The surface covered by this antibody Fv consists of beta strands and their adjoining loops, where hydrophobic side chains lie among polar and charged ones. It belongs to the translation elongation factor IF5A C-terminal domain-containing protein of Seriola.

Target sequence: LCSDGIKRNNENELSSFHVIGICDGFLVLMDGKGETREDLKLPDGDLGKDIEKKLASGEEFLVTVIKAIDEEHITLIKSTSFQ

Starting Fv: VH: DVQLQESGPSLVKPSQTLSLTCSVTGDSSSFLIWSWIRKFPGNRLEYMGYVDFGGGTVYNPSLKSRISITRDTSKNQYYLDLNSVTTEDTATYYCANEFGEYWGQGTLVTVSA VL: DIVLTQSPATLSVTPGNSVSLSCRASQSVGNMVHWYQQKSHESPRLLIKAASMRNSGIPSRFSGSGSGTDFTLSINSVETEDFGMYFCQQDFSSLSTFGGGTKLEIK

Predicted structure:
């Protein structure tokens, strides 16, 4: 079950993404370059409900993704305010 | 590789506005949030606030309406303005990315008559 | 504001011995606690992110644990280069906060 050197280089990361939508139960996440990804499912439970609520209201927000080994999870929502 | 550097005056008089610039070089395009933090004499750190990729901000309530954090994406620069300073604002000021993997070297700003 | 209380304020240790530094949050912050080392005249250096994830380039003698309100930074076999200030930071709320720090000094 042990992977080689690539695992050590990229296994543990924290990243933030702008949530711009949901497509077929997957989040549409955008990075600072404007590049999107759709490979993370909407979380179950309260976190997923909060994401859906913010999207429906049109609120701008970010999520924090934690990557550990071969898994990535949404761990946190950060609301932002435009001035 | 990402590098941050703070620049601005080292001496500011009370009641004036403290203005600092954070210049970011390297591939910083994946980072969405840029923070300002200061360290007071006596080794106390204070998170001042951040600006995000869309221009949204969050500020420490203790700084209320005195603080403004802005950005110029074309220059890859991030700015701190702190109005109406007092000697209690004397500190070393840092910019950093969201999760603190990269910090500037810090700039000491002394507020003195 | 979420208050982080670090203890002890000062920790004296003989090189080669192991230590644990405590950070307690005034309310649950999940696992969103980061640990920094800061030596005199240097910028903070990220050691541990998200309670237990060692940052790139950080020696394996540093480890972090905890969740919710109680967090620990452990340094196994302290080396002379490890002396300095240690800070915890919560990044759970929209406004991040820092603990008051622990000074690690030679005994």
């Amino acid at each position: 079950l042990c992977s080689d050197g690539i695992k050590r280089n990229n296994e543990n990361e924290l990243s933030s993404f702008h949530v711009i939508g949901i497509c077929d139960g997957f989040l549409v996440l955008m990075d600072g370059k404007g590049e999107t990804r759709e490979d993370l499912k909407l979380p179950d439970g309260d976190l997923g409900k909060d994401i859906e609520k913010k999207l429906a209201s049109g609120e701008e927000f970010l999520v924090t993704v934690i990557k550990a080994i071969d898994e990535e999870h949404i761990t946190l929502i950060k609301s932002t305010s435009f001035q | 590789d990402v590098q941050l550097q703070e620049s601005g005056p080292s001496l500011v008089k009370p009641s004036q506005t403290l203005s600092l610039t954070c210049s970011v070089t390297g591939d910083s395009s994946s980072f969405l949030i840029w923070s300002w933090i200061r360290k007071f004499p006596g080794n106390r750190l204070e998170y001042m606030g951040y600006v995000d990729f869309g221009g949204g901000t969050v500020y420490n309530p203790s700084l209320k309406s005195r603080i403004s954090i802005t950005r110029d994406t074309s220059k890859n620069q991030y700015y701190l303005d702190l109005n109406s300073v007092t000697t209690e604002d004397t500190a070393t000021y840092y910019c950093a990315n969201e999760f603190g993997e990269y910090w500037g070297q810090g700039t000491l700003v002394t507020v003195s008559a | 504001d979420i208050v982080l209380t670090q203890s002890p304020a000062t920790l004296s240790v003989t090189p080669g011995n192991s230590v644990s530094l405590s950070c307690r949050a005034s309310q649950s912050v999940g696992n969103m606690v980061h640990w920094y080392q800061q030596k005199s005249h240097e910028s903070p250096r990220l050691l541990i992110k998200a309670a237990s994830m060692r940052n790139s380039g950080i020696p394996s003698r540093f480890s972090g644990s905890g969740s919710g309100t109680d967090f620990t930074l452990s340094i196994n076999s302290v080396e002379t280069e490890d002396f300095g200030m240690y800070f915890c930071q919560q990044d759970f709320s929209s406004l991040s906060t820092f603990g008051g720090g622990t000074k690690l000094e030679i005994k």

Residues are numbered sequentially along each chain, without an antibody numbering scheme. The structures are models, so every effect on binding is a prediction rather than a measurement. Each variant is compared with the parent sequence, the best design up to that point.

The first swap, heavy-chain T57H in CDR-H2, leaves the score about level. Threonine pairs its backbone with that of target S81 and hydrogen-bonds to target Q83. Histidine keeps the pairing, adds hydrogen bonds and rests against target F82 and Q83, but the bond from heavy-chain D52 to target T80 disappears, perhaps offsetting these additions. Threonine stays.

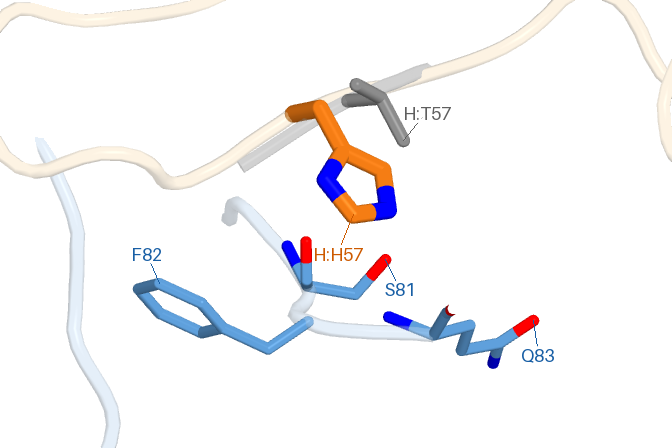
Heavy-chain T57H beside target S81, F82 and Q83, with the old side chain in gray, the new one in orange and target residues in blue. Here and below, any dashes link polar atoms that lie close in one sampled model; the text follows the consensus of the predictions, so the two can differ.

Heavy-chain S29E, in CDR-H1, is predicted neither to stabilize nor to destabilize the complex. Both side chains lie against target K33, but glutamate forms no salt bridge with it, and the backbone hydrogen bond to that lysine is lost. Neighboring opposite charges do not necessarily pair.

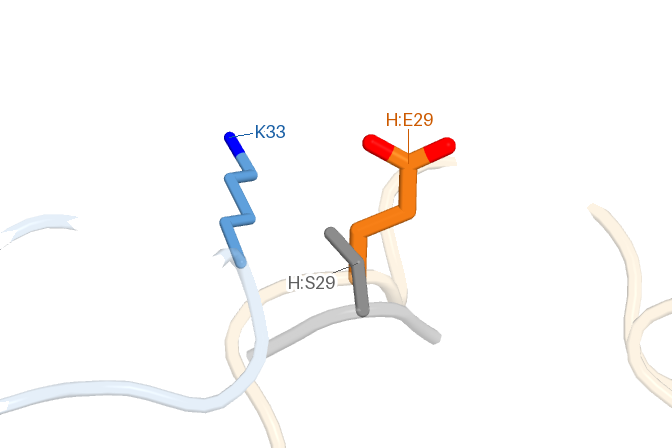
Heavy-chain S29E beside target K33.

Combining heavy-chain F53L and G54R in CDR-H2 gives a variant on a par with the parent sequence. Position 53 trades contact with target H18 for target G32. Where glycine only grazes target F82, arginine reaches across target H18, E60 and F82 and forms a salt bridge with E60. Neither swap is retained.

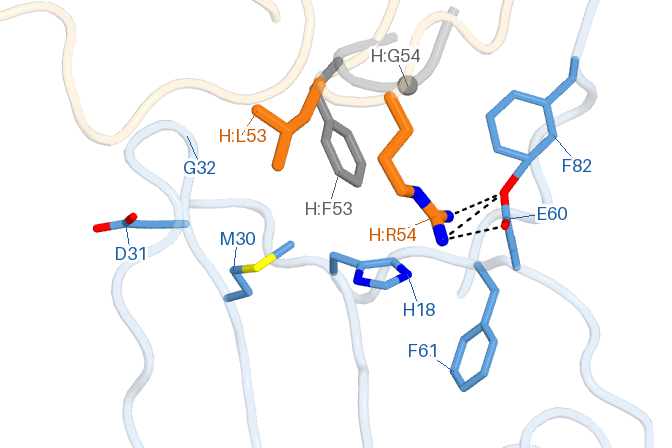
Heavy-chain F53L and G54R near target H18, G32, E60 and F82.

Heavy-chain G54K alone is also neutral by the score. Lysine meets target F82 and pairs its charge with target E60. A surface salt bridge often only repays the cost of stripping water from its partners, which may explain why neither positively charged variant advances.

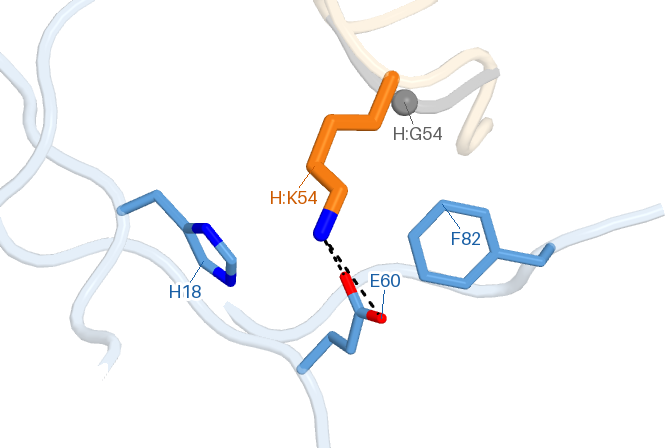
Heavy-chain G54K with target H18, E60 and F82.

With heavy-chain I33L in CDR-H1 and V58L in CDR-H2, the score is again essentially unchanged. In the parent sequence, isoleucine sits against target L62 and valine just brushes target S79. The variant cannot be placed reliably on the target, so the contacts of the leucines are unknown, and both original residues remain.

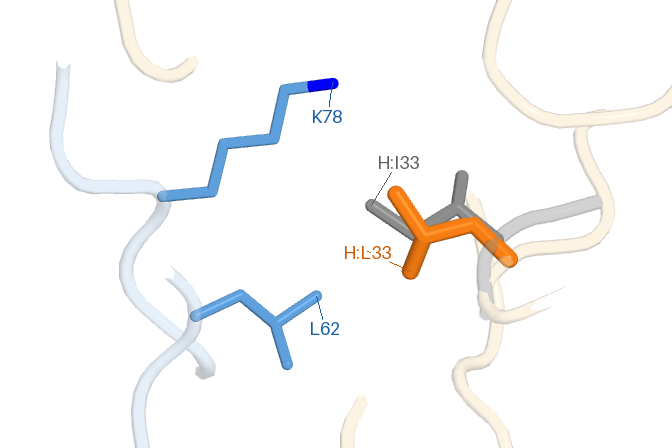
Heavy-chain I33L near target L62 and K78.

Heavy-chain G54F together with light-chain R54L is predicted to stabilize the complex. The phenyl ring spreads over target H18, E60, F61, L62 and F82, and heavy-chain E98 gains packing against target K78. The light-chain position, in CDR-L2, has no persistent target contact before or after. Burial of an aromatic ring where glycine offered no side chain is a plausible cause, although neither swap is tested alone. Both enter the parent sequence.

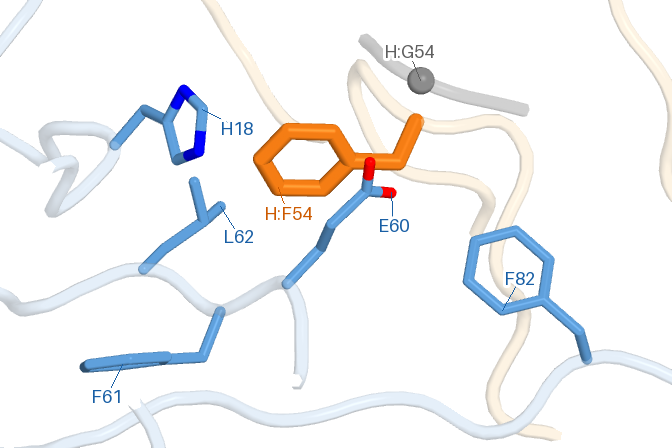
Heavy-chain G54F among target H18, E60, F61, L62 and F82.

Heavy-chain Y50W, in CDR-H2, makes no appreciable difference to the score. Tyrosine touches target T80, and the larger indole also reaches target L62. Although a few contacts form elsewhere, heavy-chain F54 leaves target E60 and L62, and heavy-chain D52 loses its bond to target T80. Contacts seem to be merely redistributed, and tyrosine stays.

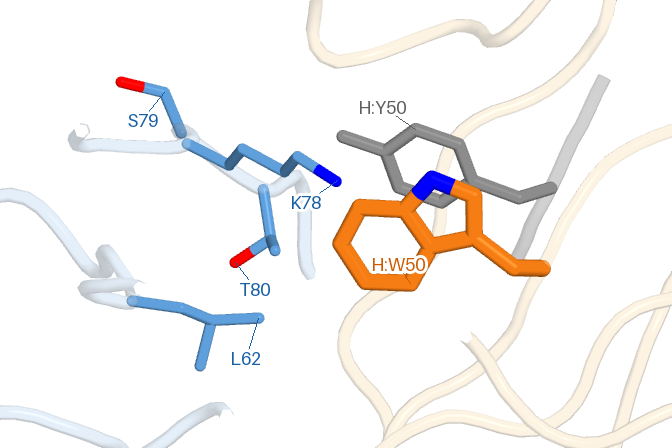
Heavy-chain Y50W with target L62, K78, S79 and T80.

The variant carrying heavy-chain D27L in CDR-H1 and G56P in CDR-H2 roughly ties with the parent sequence. Position 27 gives up a marginal contact with target K33, while proline settles against target T80. A backbone hydrogen bond appears between heavy-chain S30 and target G32, but heavy-chain Y50 and D52 both lose their contacts with target T80. The pair is set aside.

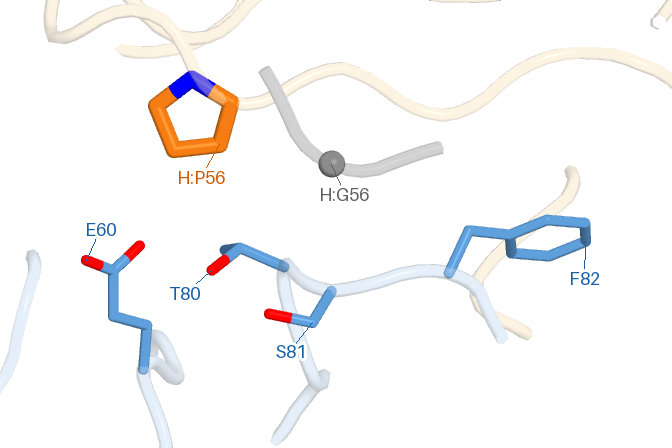
Heavy-chain G56P near target E60, T80, S81 and F82.

Light-chain K49H in the framework, combined with light-chain M53S in CDR-L2, is inferior by the score. The original lysine lies against target L14, and the methionine spans target N12, E13 and I66. Shorter side chains may leave this patch poorly covered, but the variant has no dependable modeled arrangement, and the two effects cannot be separated.

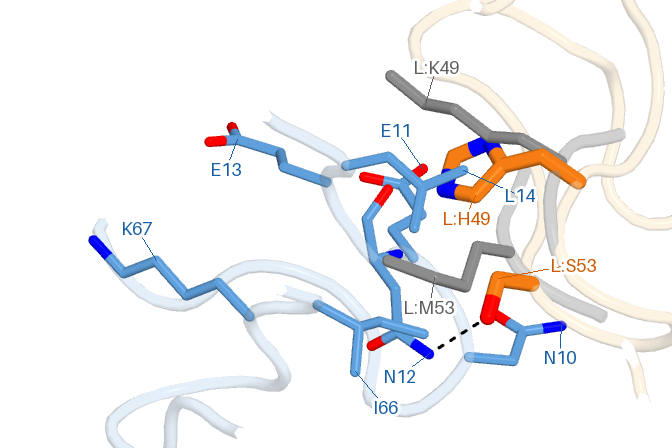
Light-chain K49H and M53S near target N12, E13, L14 and I66.

Heavy-chain E98D, in CDR-H3, is predicted to destabilize the complex. Glutamate both hydrogen-bonds to target S16 and forms a salt bridge with target K78. Aspartate has the same charge but one methylene less, suggesting that reach matters here. Its own contacts are too uncertain to describe, and glutamate is kept.

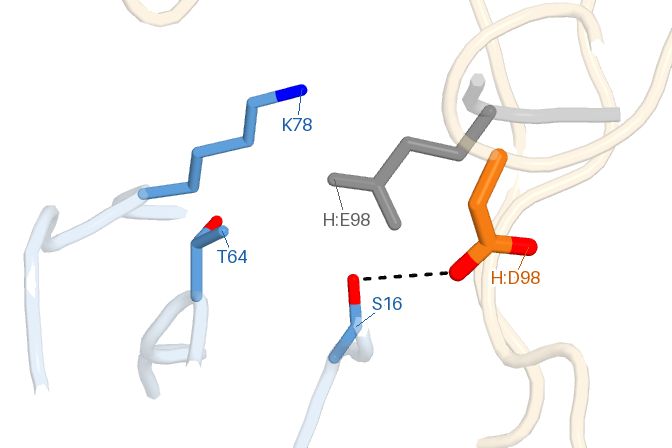
Heavy-chain E98D with target S16, T64 and K78.

The score holds about steady for heavy-chain G56Q. Glycine only skims target T80, S81 and F82, whereas glutamine packs against T80 and hydrogen-bonds to it. Heavy-chain D52 loses its own bond to that threonine, so one partner appears simply to replace another.

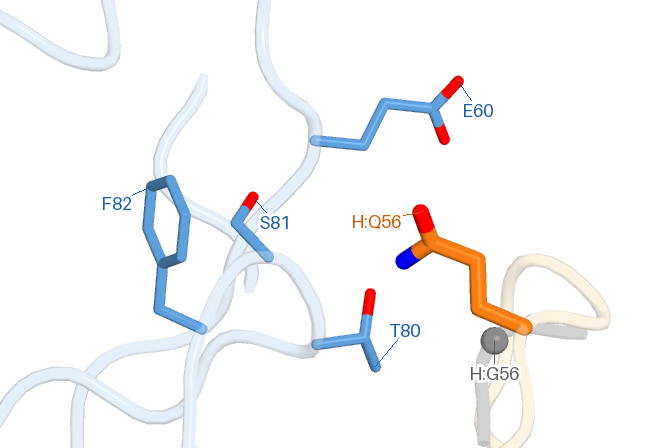
Heavy-chain G56Q near target E60, T80, S81 and F82.

Heavy-chain S30G, in CDR-H1, is superior by the score and is carried forward. Serine scarcely meets target G32, but glycine pairs with it backbone to backbone. Nearby, heavy-chain S28 gains a hydrogen bond to target K33, and heavy-chain S29 and F31 engage target N12, though a few other contacts lapse. The G32 bond appeared earlier without benefit, so the gain may come from glycine's conformational freedom letting the whole loop fit better.

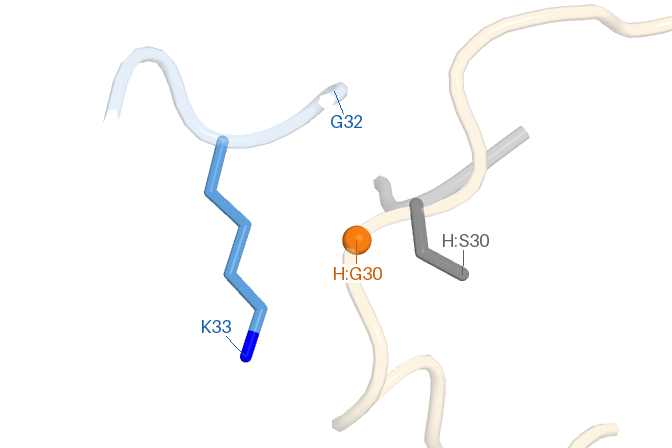
Heavy-chain S30G beside target G32 and K33.

Heavy-chain L32V in CDR-H1 and F53S in CDR-H2 are together predicted to stabilize the complex, and both join the parent sequence. Valine keeps leucine's contacts with target S16 and L62, exchanging target F17 for H18 and D31. Serine lies against target H18, whereas the phenylalanine had come to rest on target G32, K33 and G34. Heavy-chain D52 now engages target H18 and T80, and heavy-chain F54 reaches target I20. Less bulk may let these neighbors settle closer, though the credit belongs to the pair.

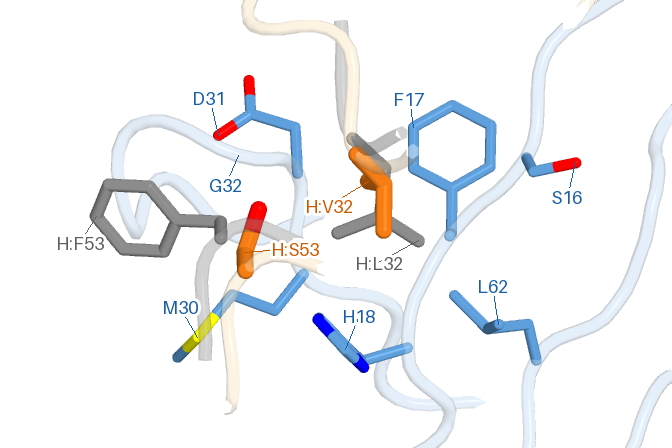
Heavy-chain L32V and F53S among target S16, F17, H18, D31, G32 and L62.

Heavy-chain F31R, in CDR-H1, yields a variant inferior by the score. Phenylalanine makes only glancing contact with target N12 and G32, and arginine only with G32, which explains little. The cost may be indirect, since heavy-chain S29 loses its bond to target N12 and light-chain K49 its salt bridge with target E13.

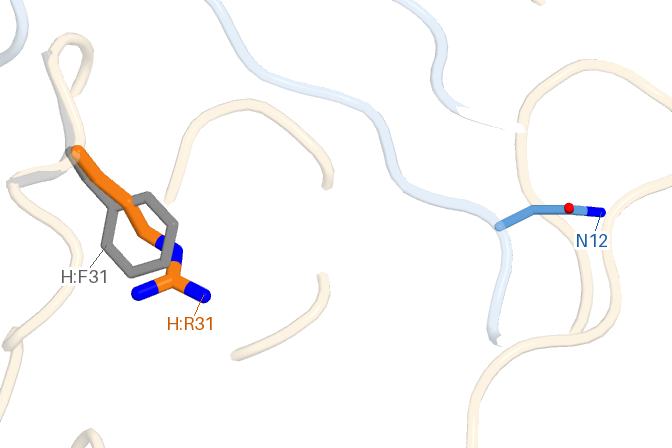
Heavy-chain F31R near target N12.

Light-chain F92H, in CDR-L3, leaves predicted stability much as it is. Phenylalanine leans on target L76, which the smaller, more polar histidine hardly reaches. That contact seems to contribute little, and the parent sequence is unchanged.

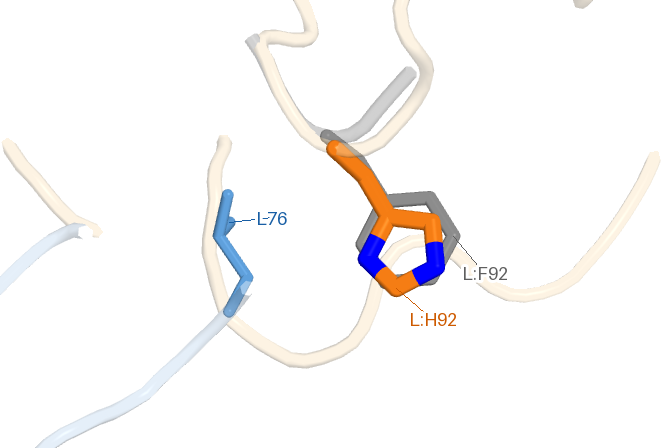
Light-chain F92H beside target L76.

Destabilization is predicted for heavy-chain D52N in CDR-H2. Aspartate touches target H18 and hydrogen-bonds to target T80 while sitting near the like charge of target E60. Asparagine keeps both contacts and adds a hydrogen bond to E60, which looks favorable locally. However, heavy-chain Y50 and V58 come away from target T80, and heavy-chain S29 loses its bond to target N12. These losses may outweigh the relief of repulsion, and aspartate stays.

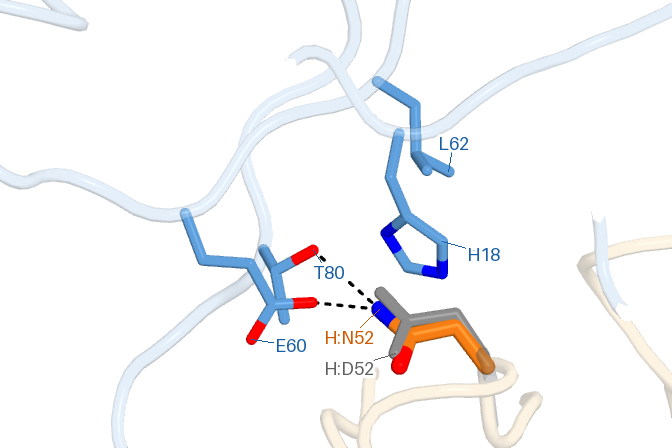
Heavy-chain D52N with target H18, E60, L62 and T80.

Heavy-chain Y50W, made again in the current parent sequence, is now superior by the score and is retained. As before, tryptophan adds target L62 to the contact with target T80. This time heavy-chain F54 gives up nothing, and light-chain S94 gains a hydrogen bond to the backbone of target S79, although bonds to target T80 and Q83 and a contact with target L76 are lost elsewhere. The intervening swaps may have helped the loops accommodate the indole.

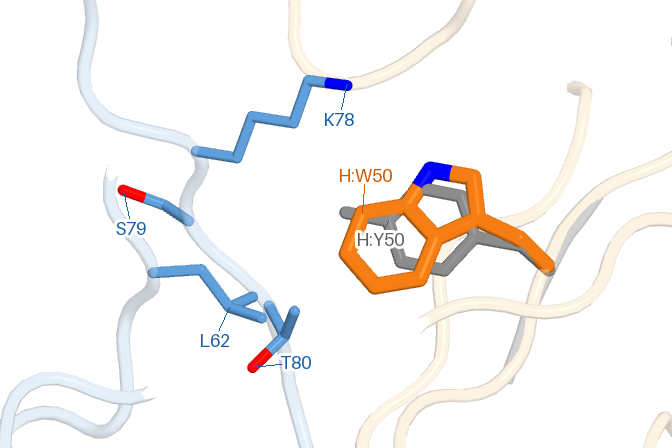
Heavy-chain Y50W in the later parent sequence, with target L62, K78, S79 and T80.

This last variant is the best overall and is far superior to the starting Fv by the score, with a confidently modeled interface. It carries heavy-chain S30G, L32V, Y50W, F53S and G54F, along with light-chain R54L.

Final Fv: VH: DVQLQESGPSLVKPSQTLSLTCSVTGDSSGFVIWSWIRKFPGNRLEYMGWVDSFGGTVYNPSLKSRISITRDTSKNQYYLDLNSVTTEDTATYYCANEFGEYWGQGTLVTVSA VL: DIVLTQSPATLSVTPGNSVSLSCRASQSVGNMVHWYQQKSHESPRLLIKAASMLNSGIPSRFSGSGSGTDFTLSINSVETEDFGMYFCQQDFSSLSTFGGGTKLEIK

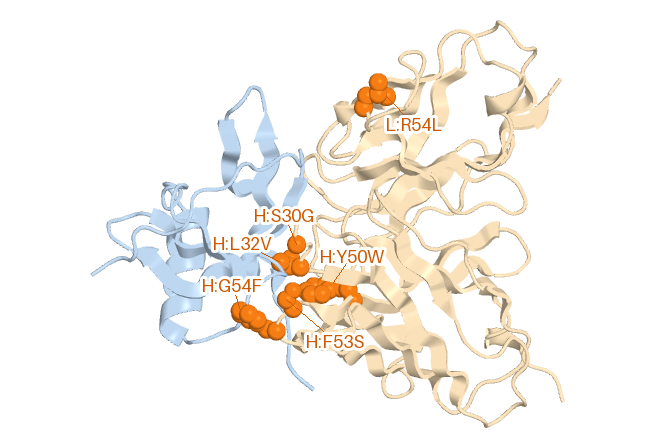
The final complex, with the target in pale blue, the binder in pale orange and side chains that differ from the start as orange spheres.

The predictions favor a binder that covers this target's strands with nonpolar side chains. Heavy-chain F54 lays an aromatic ring over target H18, I20, M30 and E60, while heavy-chain V32, I33 and W50 gather around target L62. Heavy-chain F99 and light-chain M32 and K49 cover target L14, and light-chain M53 reaches target I66. Polar anchors complete the fit: heavy-chain E98 and light-chain D91 pair with target K78, light-chain K49 pairs with target E13, and heavy-chain G30 and T57 make backbone hydrogen bonds with target G32 and S81, respectively.

Small residues at heavy-chain 30, 32 and 53 provide the setting in which tryptophan at 50 is favored. Extra polar contacts from heavy-chain 54, 56 or 57 bring no predicted gain. The changes to avoid are shortening heavy-chain E98, neutralizing heavy-chain D52 to asparagine, placing arginine at heavy-chain 31, and trimming light-chain K49 and M53 together.